# Side-chain substitutions in a nanobody against an archaeal PadR domain

The target was a PadR N-terminal domain-containing transcription regulator from unclassified Candidatus Bathyarchaeota, with the sequence: MAEEQLLRSIKLGFSKPLILWLLRSKPRSGYELIKEVMRLTGVKLKPSFIYPFLHSLERGGYLAGRWAERGRRRIKYYHVTEKGERLLQRIREIFKSGFGEVLLSL

The starting nanobody (VHH) had the sequence: QVQLVESGGGLVQAGGSLRLSCAASGRTFSIESMGWFRQAQGKEREFVATIFFNVGWIYYTNSVKGRFTISRDDATNTVYLQMNSLKPEDTAIYYCAASLGGGLRKYSSPRAYNYWGQGTQVTVSS

Structure prediction before any mutation:
């Protein structure tokens, strides 16, 4: 239990930069992001985790959101902005310069 | 397997217009987006425009905004590029591209696209 819970916590932490990277490639809804993170990591993100995160990034200008109609429903899609691209670059540098070097040397 | 066929290229005077078409055939149900790239002689292939089918989101490179319009026929997976106010610097081979999705590369990268047409020449004389 302790090991499994620790690994899940680590995957949850990495899901944030992963979400940004997924939104870089194309517009995606929160629902699509939950499915893709599950497919890539085995972690099913809760709505109570992902939607506040998406909202915070949109308010900060890192994501742009747009409603689109799908059949009889409206679905909100997000994509990364230029500011969000710069944030991703800085996240990438964190992993390149020290933290990631230590982890990858294990 | 998807095949893409471009048409509508040609020679036009500066200020003129052309309409490019790209017809997709084969397993078109899996196409998530289609777009246009161009390659001028001696230069790298450059992003022009793309449309995401399900969400209807459209992206343009800055140099063509307001002059070019990408559109699609919802029924047939045929995509058009209406090119107005053409300039000599628009001279290039124009390629249609289709993406099945699933990759992590940005829509403006040629590497985000799985299928390509053979290209159609657009020449804008001054």
């Amino acid at each position: 239990m302790a090991e499994e819970q620790l690994l899940r916590s680590i995957k949850l932490g990495f899901s944030k930069p992963l979400i940004l990277w997924l939104l870089r490639s194309k517009p995606r809804s929160g629902y699509e992001l939950i499915k893709e993170v599950m497919r890539l990591t085995g972690v099913k993100l809760k709505p109570s985790f992902i939607y506040p995160f998406l909202h915070s990034l949109e308010r900060g200008g890192y994501l742009a959101g747009r409603w689109a109609e799908r059949g009889r429903r409206r679905i909100k899609y997000y994509h990364v902005t230029e500011k969000g691209e710069r944030l991703l670059q800085r996240i990438r540098e964190i992993f390149k310069s020290g933290f990631g070097e230590v982890l990858l040397s294990l | 397997q998807v095949q893409l066929v471009e048409s509508g290229g040609g020679l036009v005077q500066a200020g003129g217009s052309l309409r490019l078409s790209c017809a997709a055939s084969g397993r078109t149900f899996s196409i998530e987006s289609m777009g246009w790239f161009r390659q001028a002689q001696g230069k790298e292939r450059e992003f022009v425009a793309t449309i995401f089918f399900n969400v209807g989101w459209i992206y343009y490179t800055n140099s063509v905004k307001g002059r070019f319009t990408i559109s699609r026929d919802d029924a047939t997976n045929t995509v058009y590029l209406q090119m107005n106010s053409l300039k000599p610097e628009d001279t290039a081979i124009y390629y249609c591209a289709a993406s099945l999705g699933g990759g992590l590369r940005k829509y403006s990268s040629p590497r985000a696209y799985n299928y390509w047409g053979q290209g159609t020449q657009v020449t804008v004389s001054s």

Residues are numbered sequentially along each chain, without an antibody numbering scheme. All structures and outcomes were computed, and none was tested experimentally.

The site comprised a target loop bearing K26 and P27, with neighboring helices and strands. Binder E32, in CDR1, formed a salt bridge with target K26. In CDR2, F52, V55 and W57 gathered around target P27, and Y59 hydrogen-bonded to target H79. In CDR3, K106 packed against target R24 and paired with target E85. Every substitution was made in the binder, and each mutant was compared with the template, the best design up to that point.

## W57Y and Y59F

The interaction made by this CDR2 mutant was predicted to keep about the strength of the template, which was retained. Y57 packed against target P27, R66, Y77 and H79, as the tryptophan had, and added hydrogen bonds to the R66 and Y77 backbone. F59, lacking a hydroxyl, lost the hydrogen bond to target H79 but packed on both H79 and P27. Gains and losses may have balanced.

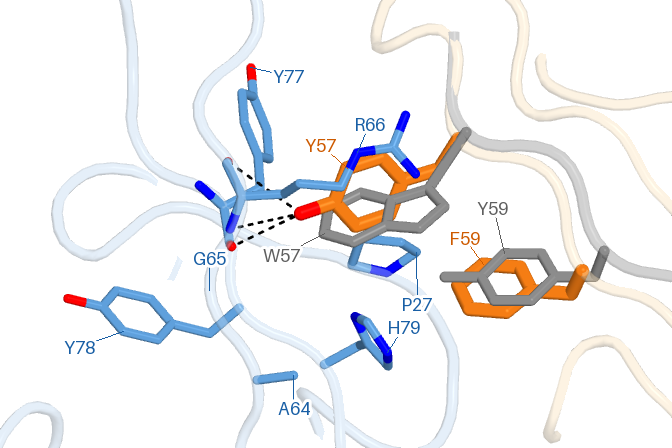
W57Y and Y59F beside target P27, R66, Y77 and H79, with old side chains gray, new ones orange and target residues blue. Each close-up shows one of several predicted models, with close polar atoms joined by dashes; the text counts only contacts that most of the models share.

## F52L and G103E

Predicted binding by this mutant trailed that of the template, and no reliable pose emerged. Binder F52 had rested against target K26 and P27, while G103, in CDR3, had only grazed target S25 and R28. Removing the aromatic ring or adding a charged side chain could each have been responsible.

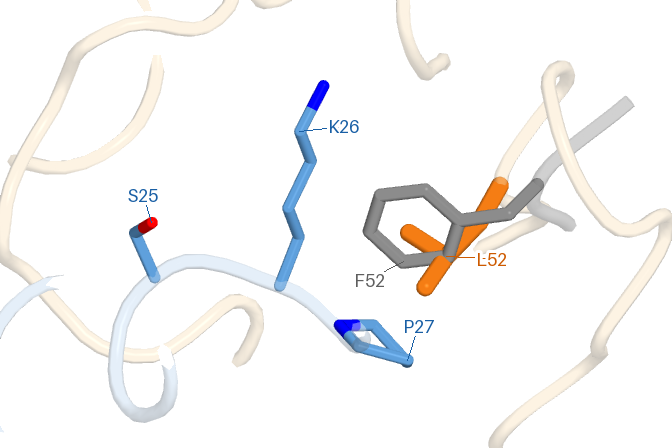
F52L beside target S25, K26 and P27.

## Y59M, G103Y, L104I and Y107F

With these substitutions, the binder was predicted to hold the target more loosely, and its placement was uncertain. Methionine could not reproduce the hydroxyl bond from binder Y59 to target H79. The three CDR3 positions had made only marginal contact around target S25, so no single cause could be identified.

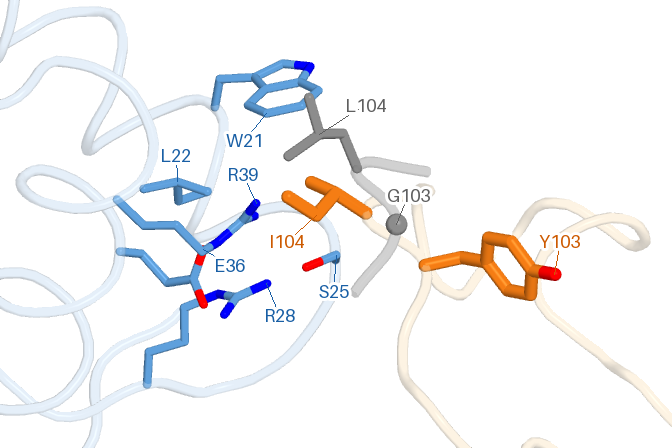
G103Y and L104I beside target W21, L22, S25 and R28.

## N54K and L104Y

The modelled interaction gained strength, and this mutant became the template. In CDR2, N54 had scarcely reached target R70. K54 formed a salt bridge with target E32 and packed on Y77 and R70, despite sharing the latter's charge.

In CDR3, L104 had only brushed the target. Y104 packed against its helical residues W21, L22, E36 and L40 and hydrogen-bonded to E36 and R39, as suits a ring with a polar tip. Binder G101 also gained a backbone hydrogen bond to target K26. Either substitution, or both, could explain the gain.

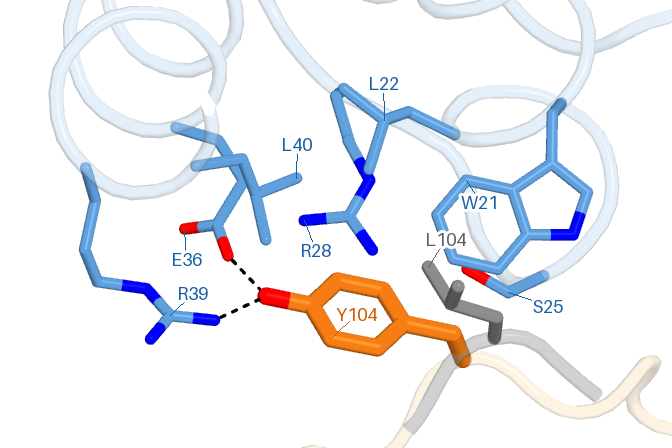
L104Y among target W21, L22, E36, R39 and L40.

## G102T

Computed binding by this CDR3 mutant surpassed that of the template, and T102 was carried forward. Neither glycine nor threonine touched the target consistently, and binder V55 lost its packing on target A68. The contacts did not explain the gain, although threonine may have restricted the loop's flexibility.

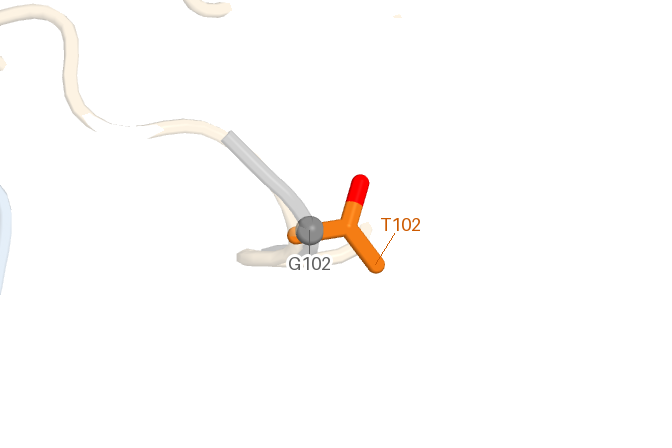
G102T, with no target residue close enough to be drawn.

## F52M, G56E, Y104K and Y107I

Once these substitutions were made, the binder was expected to bind far more loosely, and no dependable pose was found. Three aromatic contacts were replaced together: F52 on target K26 and P27, Y104 on the target helices, and Y107 on target H79. Lysine at 104 would also have brought a positive charge toward target R39. The effect of changing G56, whose backbone had bonded to target R66, could not be separated.

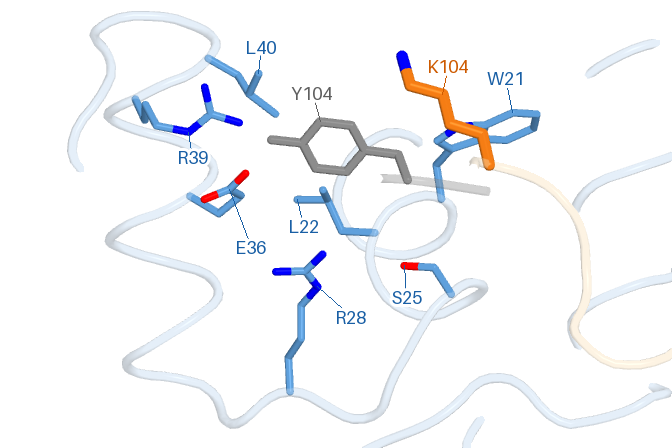
Y104K among target W21, L22, E36, R39 and L40.

## W57T

The interaction was predicted to gain strength, and this mutant became the template. Binder W57 had spread across target P27, A64 to R66 and Y77 to H79, whereas T57 touched only P27 and H79.

The surrounding contacts shifted. Binder V55 packed on target R66, binder Y59 moved its hydrogen bond from target H79 to the V80 backbone, and framework K65 formed a salt bridge with target E82. The bond from binder G56 to target R66 and the packing of binder Y107 on target H79 disappeared. A smaller side chain may have let CDR2 settle more favorably, even with less contact of its own.

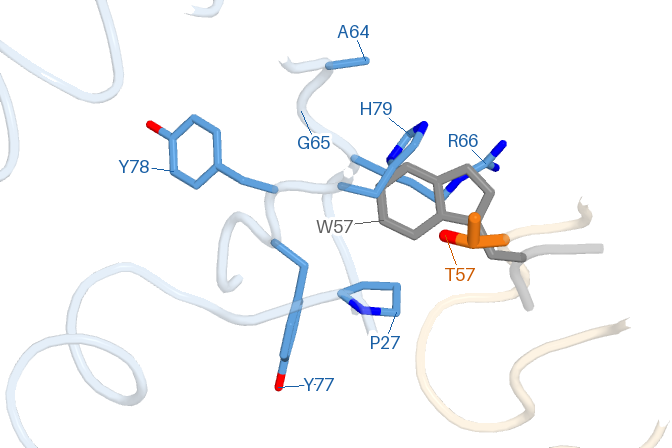
W57T beside target P27, R66, Y77 and H79.

## F52A and Y107R

Predicted binding fell far behind that of the template, with no credible pose. Alanine removed the ring that binder F52 had laid against target K26 and P27. Y107 had lain at the edge of target R24, S25 and E85, where arginine might meet repulsion as well as attraction. Lost packing was a plausible cause but was not isolated.

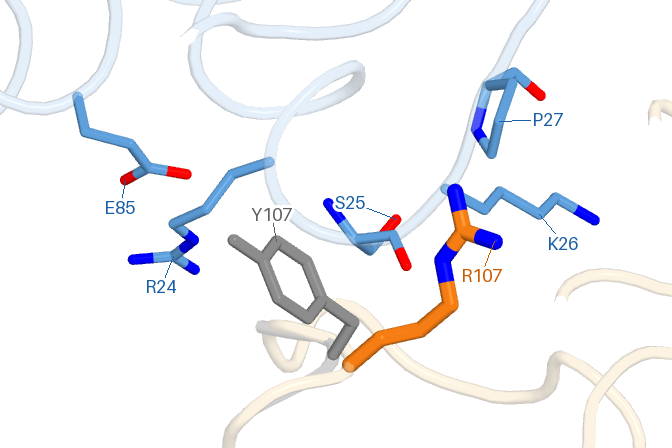
Y107R, laid onto the earlier design's pose, near target R24, S25 and E85.

## V55F, T57L, G103E and Y107Q

With these changes, the binder was predicted to bind much more weakly and could not be placed reliably. Binder V55 had packed on target R66 and Y77, and T57 on target P27 and H79. Enlarging both may have crowded CDR2, although the changes at the lightly engaged CDR3 positions 103 and 107 could also have contributed.

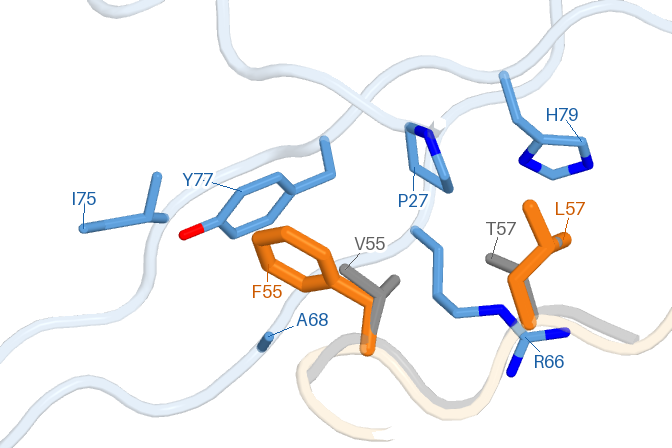
V55F and T57L, laid onto the earlier design's pose, near target P27, R66, Y77 and H79.

## K54R and K106L

The computed interaction lost a great deal of strength. Binder R54 kept the salt bridge with target E32, but no longer packed on target Y77 and lay near the positive K26 instead of R70. Binder L106 still packed on target R24 but could not pair with E85. Losing that salt bridge probably mattered, though arginine may have added to the cost.

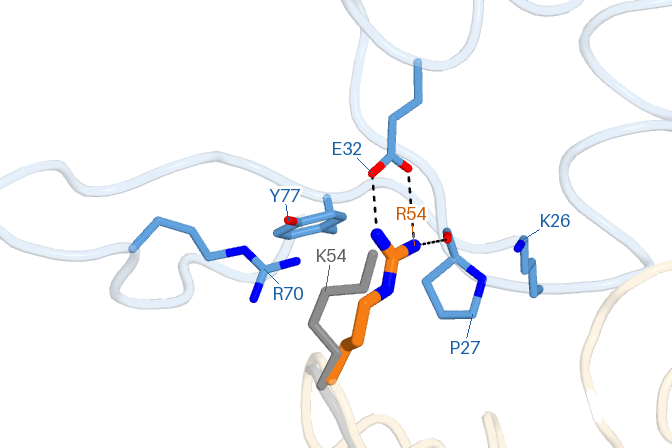
K54R beside target K26, E32, R70 and Y77.

## I31L, V55Q, G56E and Y107F

Modelled binding surpassed that of the template, and all four substitutions were carried forward. Binder Q55 exchanged valine's packing on target R66 for packing on P27, retained Y77, and hydrogen-bonded to the P27 backbone. Binder E56 packed on target A68 and made a backbone hydrogen bond to R66, which G56 had only grazed. Binder F107 formed a backbone-to-backbone bond with target R24, while position 31, in CDR1, remained without steady contact.

Elsewhere, binder Y59 gained packing on target P27 but lost its bond to V80. Binder E32 and K54 stopped packing on target K26 and Y77, respectively. The new backbone bonds may have outweighed these losses, but no substitution could be credited alone.

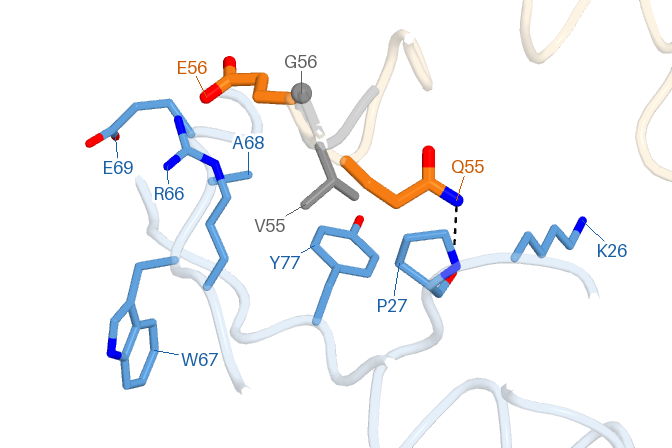
V55Q and G56E beside target P27, R66, A68 and Y77.

## Y59D

With Y59D in place, the binder was predicted to bind about as before, and the template was kept. Tyrosine had packed on target P27 and H79, whereas aspartate hardly reached H79. Binder F107 gained packing on target H79, and binder E32 on target K26, perhaps in compensation. A ring at 59 thus appeared dispensable in this background.

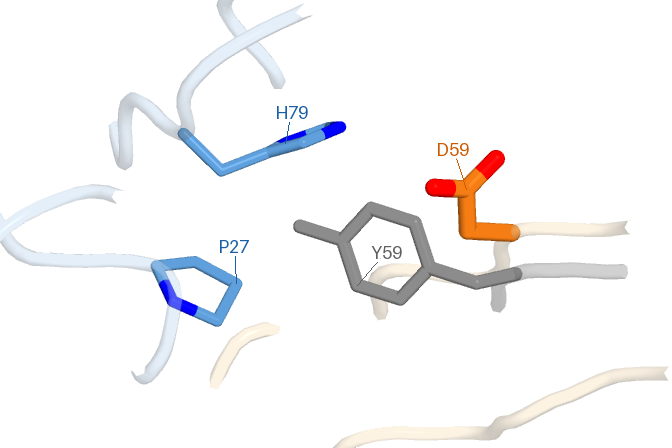
Y59D beside target P27 and H79.

## Q55V and E56D

The predicted interaction lost strength against the template. Binder V55 packed on target P27, A68 and Y77 and made a backbone bond to R66, but lacked glutamine's bond to the P27 backbone. The shorter D56 lost its hold on target A68 and R66. Binder Y59 also left target P27, while binder E32 and K54 gained packing. The longer polar pair appeared to fit this surface better.

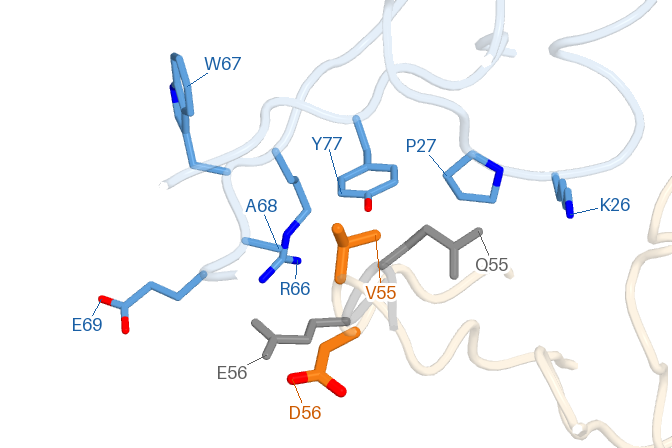
Q55V and E56D beside target P27, R66, A68 and Y77.

## F52Y and E56L

Computed binding trailed that of the template by a wide margin. Yet binder Y52 still packed on target K26 and P27, and L56 kept the contacts with target R66 and A68. Binder F107 lost its backbone bond to target R24, and binder E32 gained packing on target K26. These small shifts did not account for so large a decline. The added hydroxyl, or the loss of negative charge near a basic surface, may have contributed.

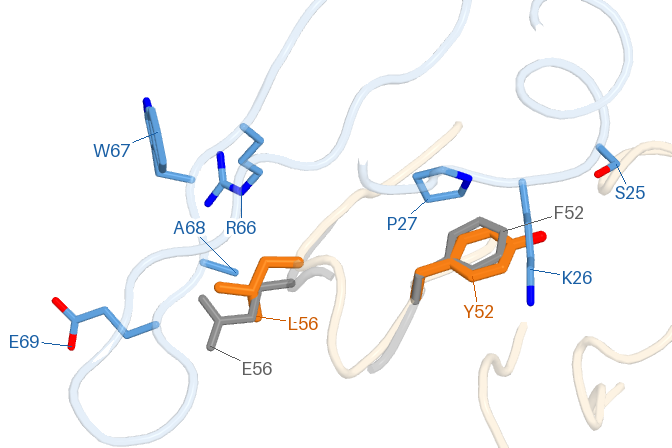
F52Y and E56L beside target K26, P27, R66 and A68.

## K54I, Q55I, Y59F and F107S

Carrying these substitutions, the binder was expected to bind far more loosely, and its pose was unresolved. The isoleucines could supply neither the salt bridge from binder K54 to target E32 nor the hydrogen bond from Q55 to target P27. F59 kept a ring where tyrosine had packed on target P27 and H79, while S107 removed one beside target R24. The lost polar contacts offered one possible explanation.

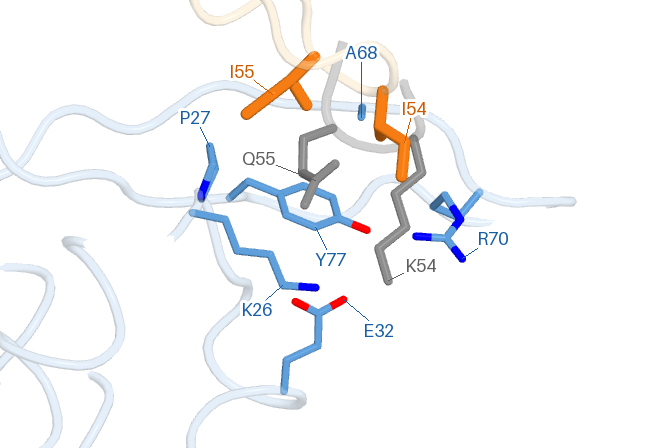
K54I and Q55I beside target P27, E32, R70 and Y77.

## Y104H

The interaction was predicted to lose strength against the template. Binder H104 packed on target W21 and L22 and kept the hydrogen bond to E36, but lost the bond to R39 and the packing on E36 and L40. Binder K54 gained packing on target R70. This single substitution suggested that tyrosine's longer reach across the helices mattered.

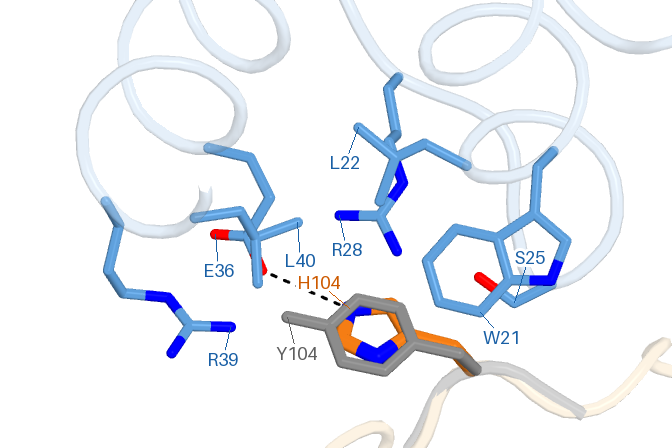
Y104H among target W21, L22, E36, R39 and L40.

## Y59F and R105Q

Predicted binding surpassed that of the template, and both substitutions were kept. Binder F59 packed on target P27 and H79, just as tyrosine had. In CDR3, R105 had skimmed target R24 and S25, and Q105 skimmed only S25. The contacts left the gain unexplained, although removing a positive charge near target R24 may have eased repulsion.

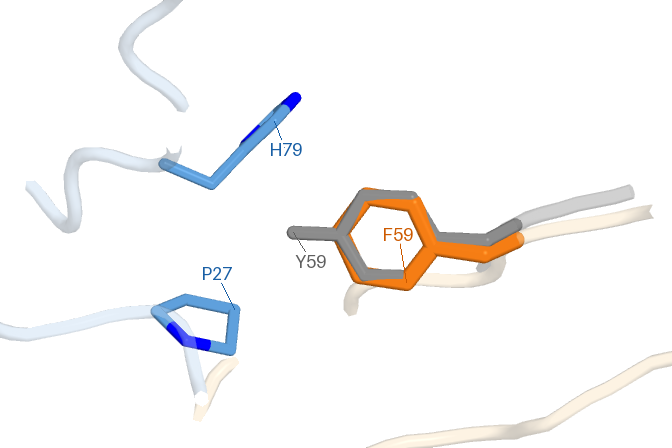
Y59F beside target P27 and H79.

## Y104L and K106L

With both leucines in place, the binder was predicted to hold the target far more loosely. Binder L104 touched only target L40, giving up the packing on W21, L22 and E36 and the hydrogen bonds to E36 and R39. L106 stayed on target R24 but lost the salt bridge with E85, and binder F107 lost its backbone bond to R24. CDR3 had apparently shed much of its polar anchoring.

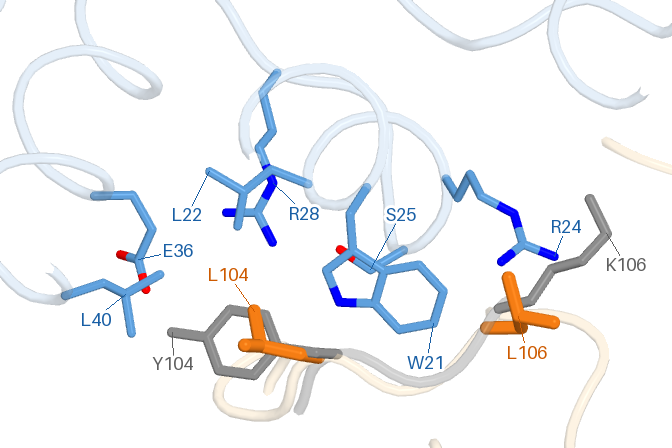
Y104L and K106L beside target W21, R24, E36 and L40.

## G103A

The modelled interaction kept roughly the strength of the template, so glycine was retained. Like G103, binder A103 made only glancing contact with target S25 and R28. The added methyl group appeared to be tolerated without contributing.

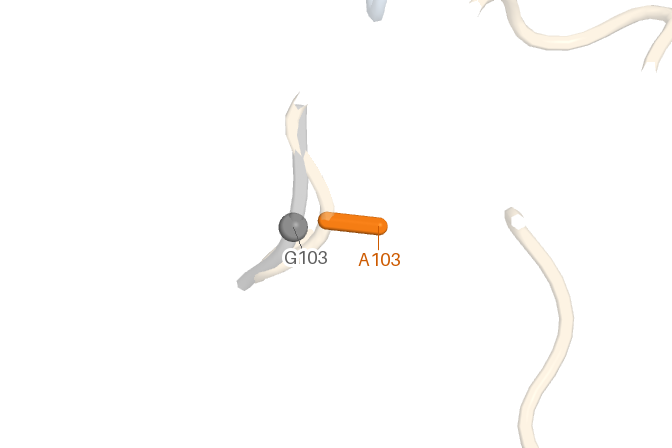
G103A, with no target residue close enough to be drawn.

## The final design and what the target favored

The best design carried I31L, N54K, V55Q, G56E, W57T, Y59F, G102T, L104Y, R105Q and Y107F. It had a confidently modelled interface and was predicted to bind far better than the starting nanobody.

Its sequence was: QVQLVESGGGLVQAGGSLRLSCAASGRTFSLESMGWFRQAQGKEREFVATIFFKQETIFYTNSVKGRFTISRDDATNTVYLQMNSLKPEDTAIYYCAASLGTGYQKFSSPRAYNYWGQGTQVTVSS

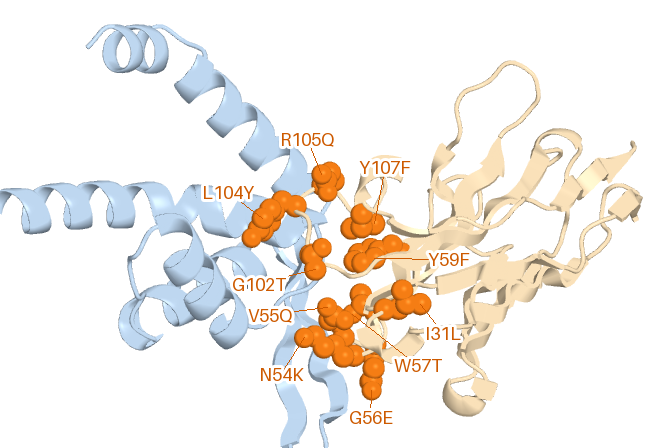
The final complex, with the target pale blue, the binder pale orange and side chains that differ from the start as orange spheres.

The predictions favored a binder that surrounded the target's K26 and P27 loop. Binder E32 paired with K26, G101 bonded to it through the backbone, and F52 packed on both residues. Every mutant replacing F52 fared worse, although each carried other changes. In the rest of CDR2, the predictions favored lysine at 54 opposite target E32, long polar residues at 55 and 56 against target P27, R66 and A68, and threonine over tryptophan at 57. Position 59 was more permissive.

In CDR3, the predictions favored tyrosine at 104, combining packing on the target helices with hydrogen bonds to E36 and R39, and lysine at 106, pairing with target E85. Binder F107 bonded to target R24 through its backbone. Threonine was preferred to glycine at 102 without any steady contact, and glutamine at 105 was favored only as part of a pair.

The predictions argued against shortening the side chain at 104 and, with less certainty because substitutions were combined, against replacing F52, putting anything larger than alanine at 103, or exchanging the charged residues at 54, 56 and 106 for hydrophobic ones.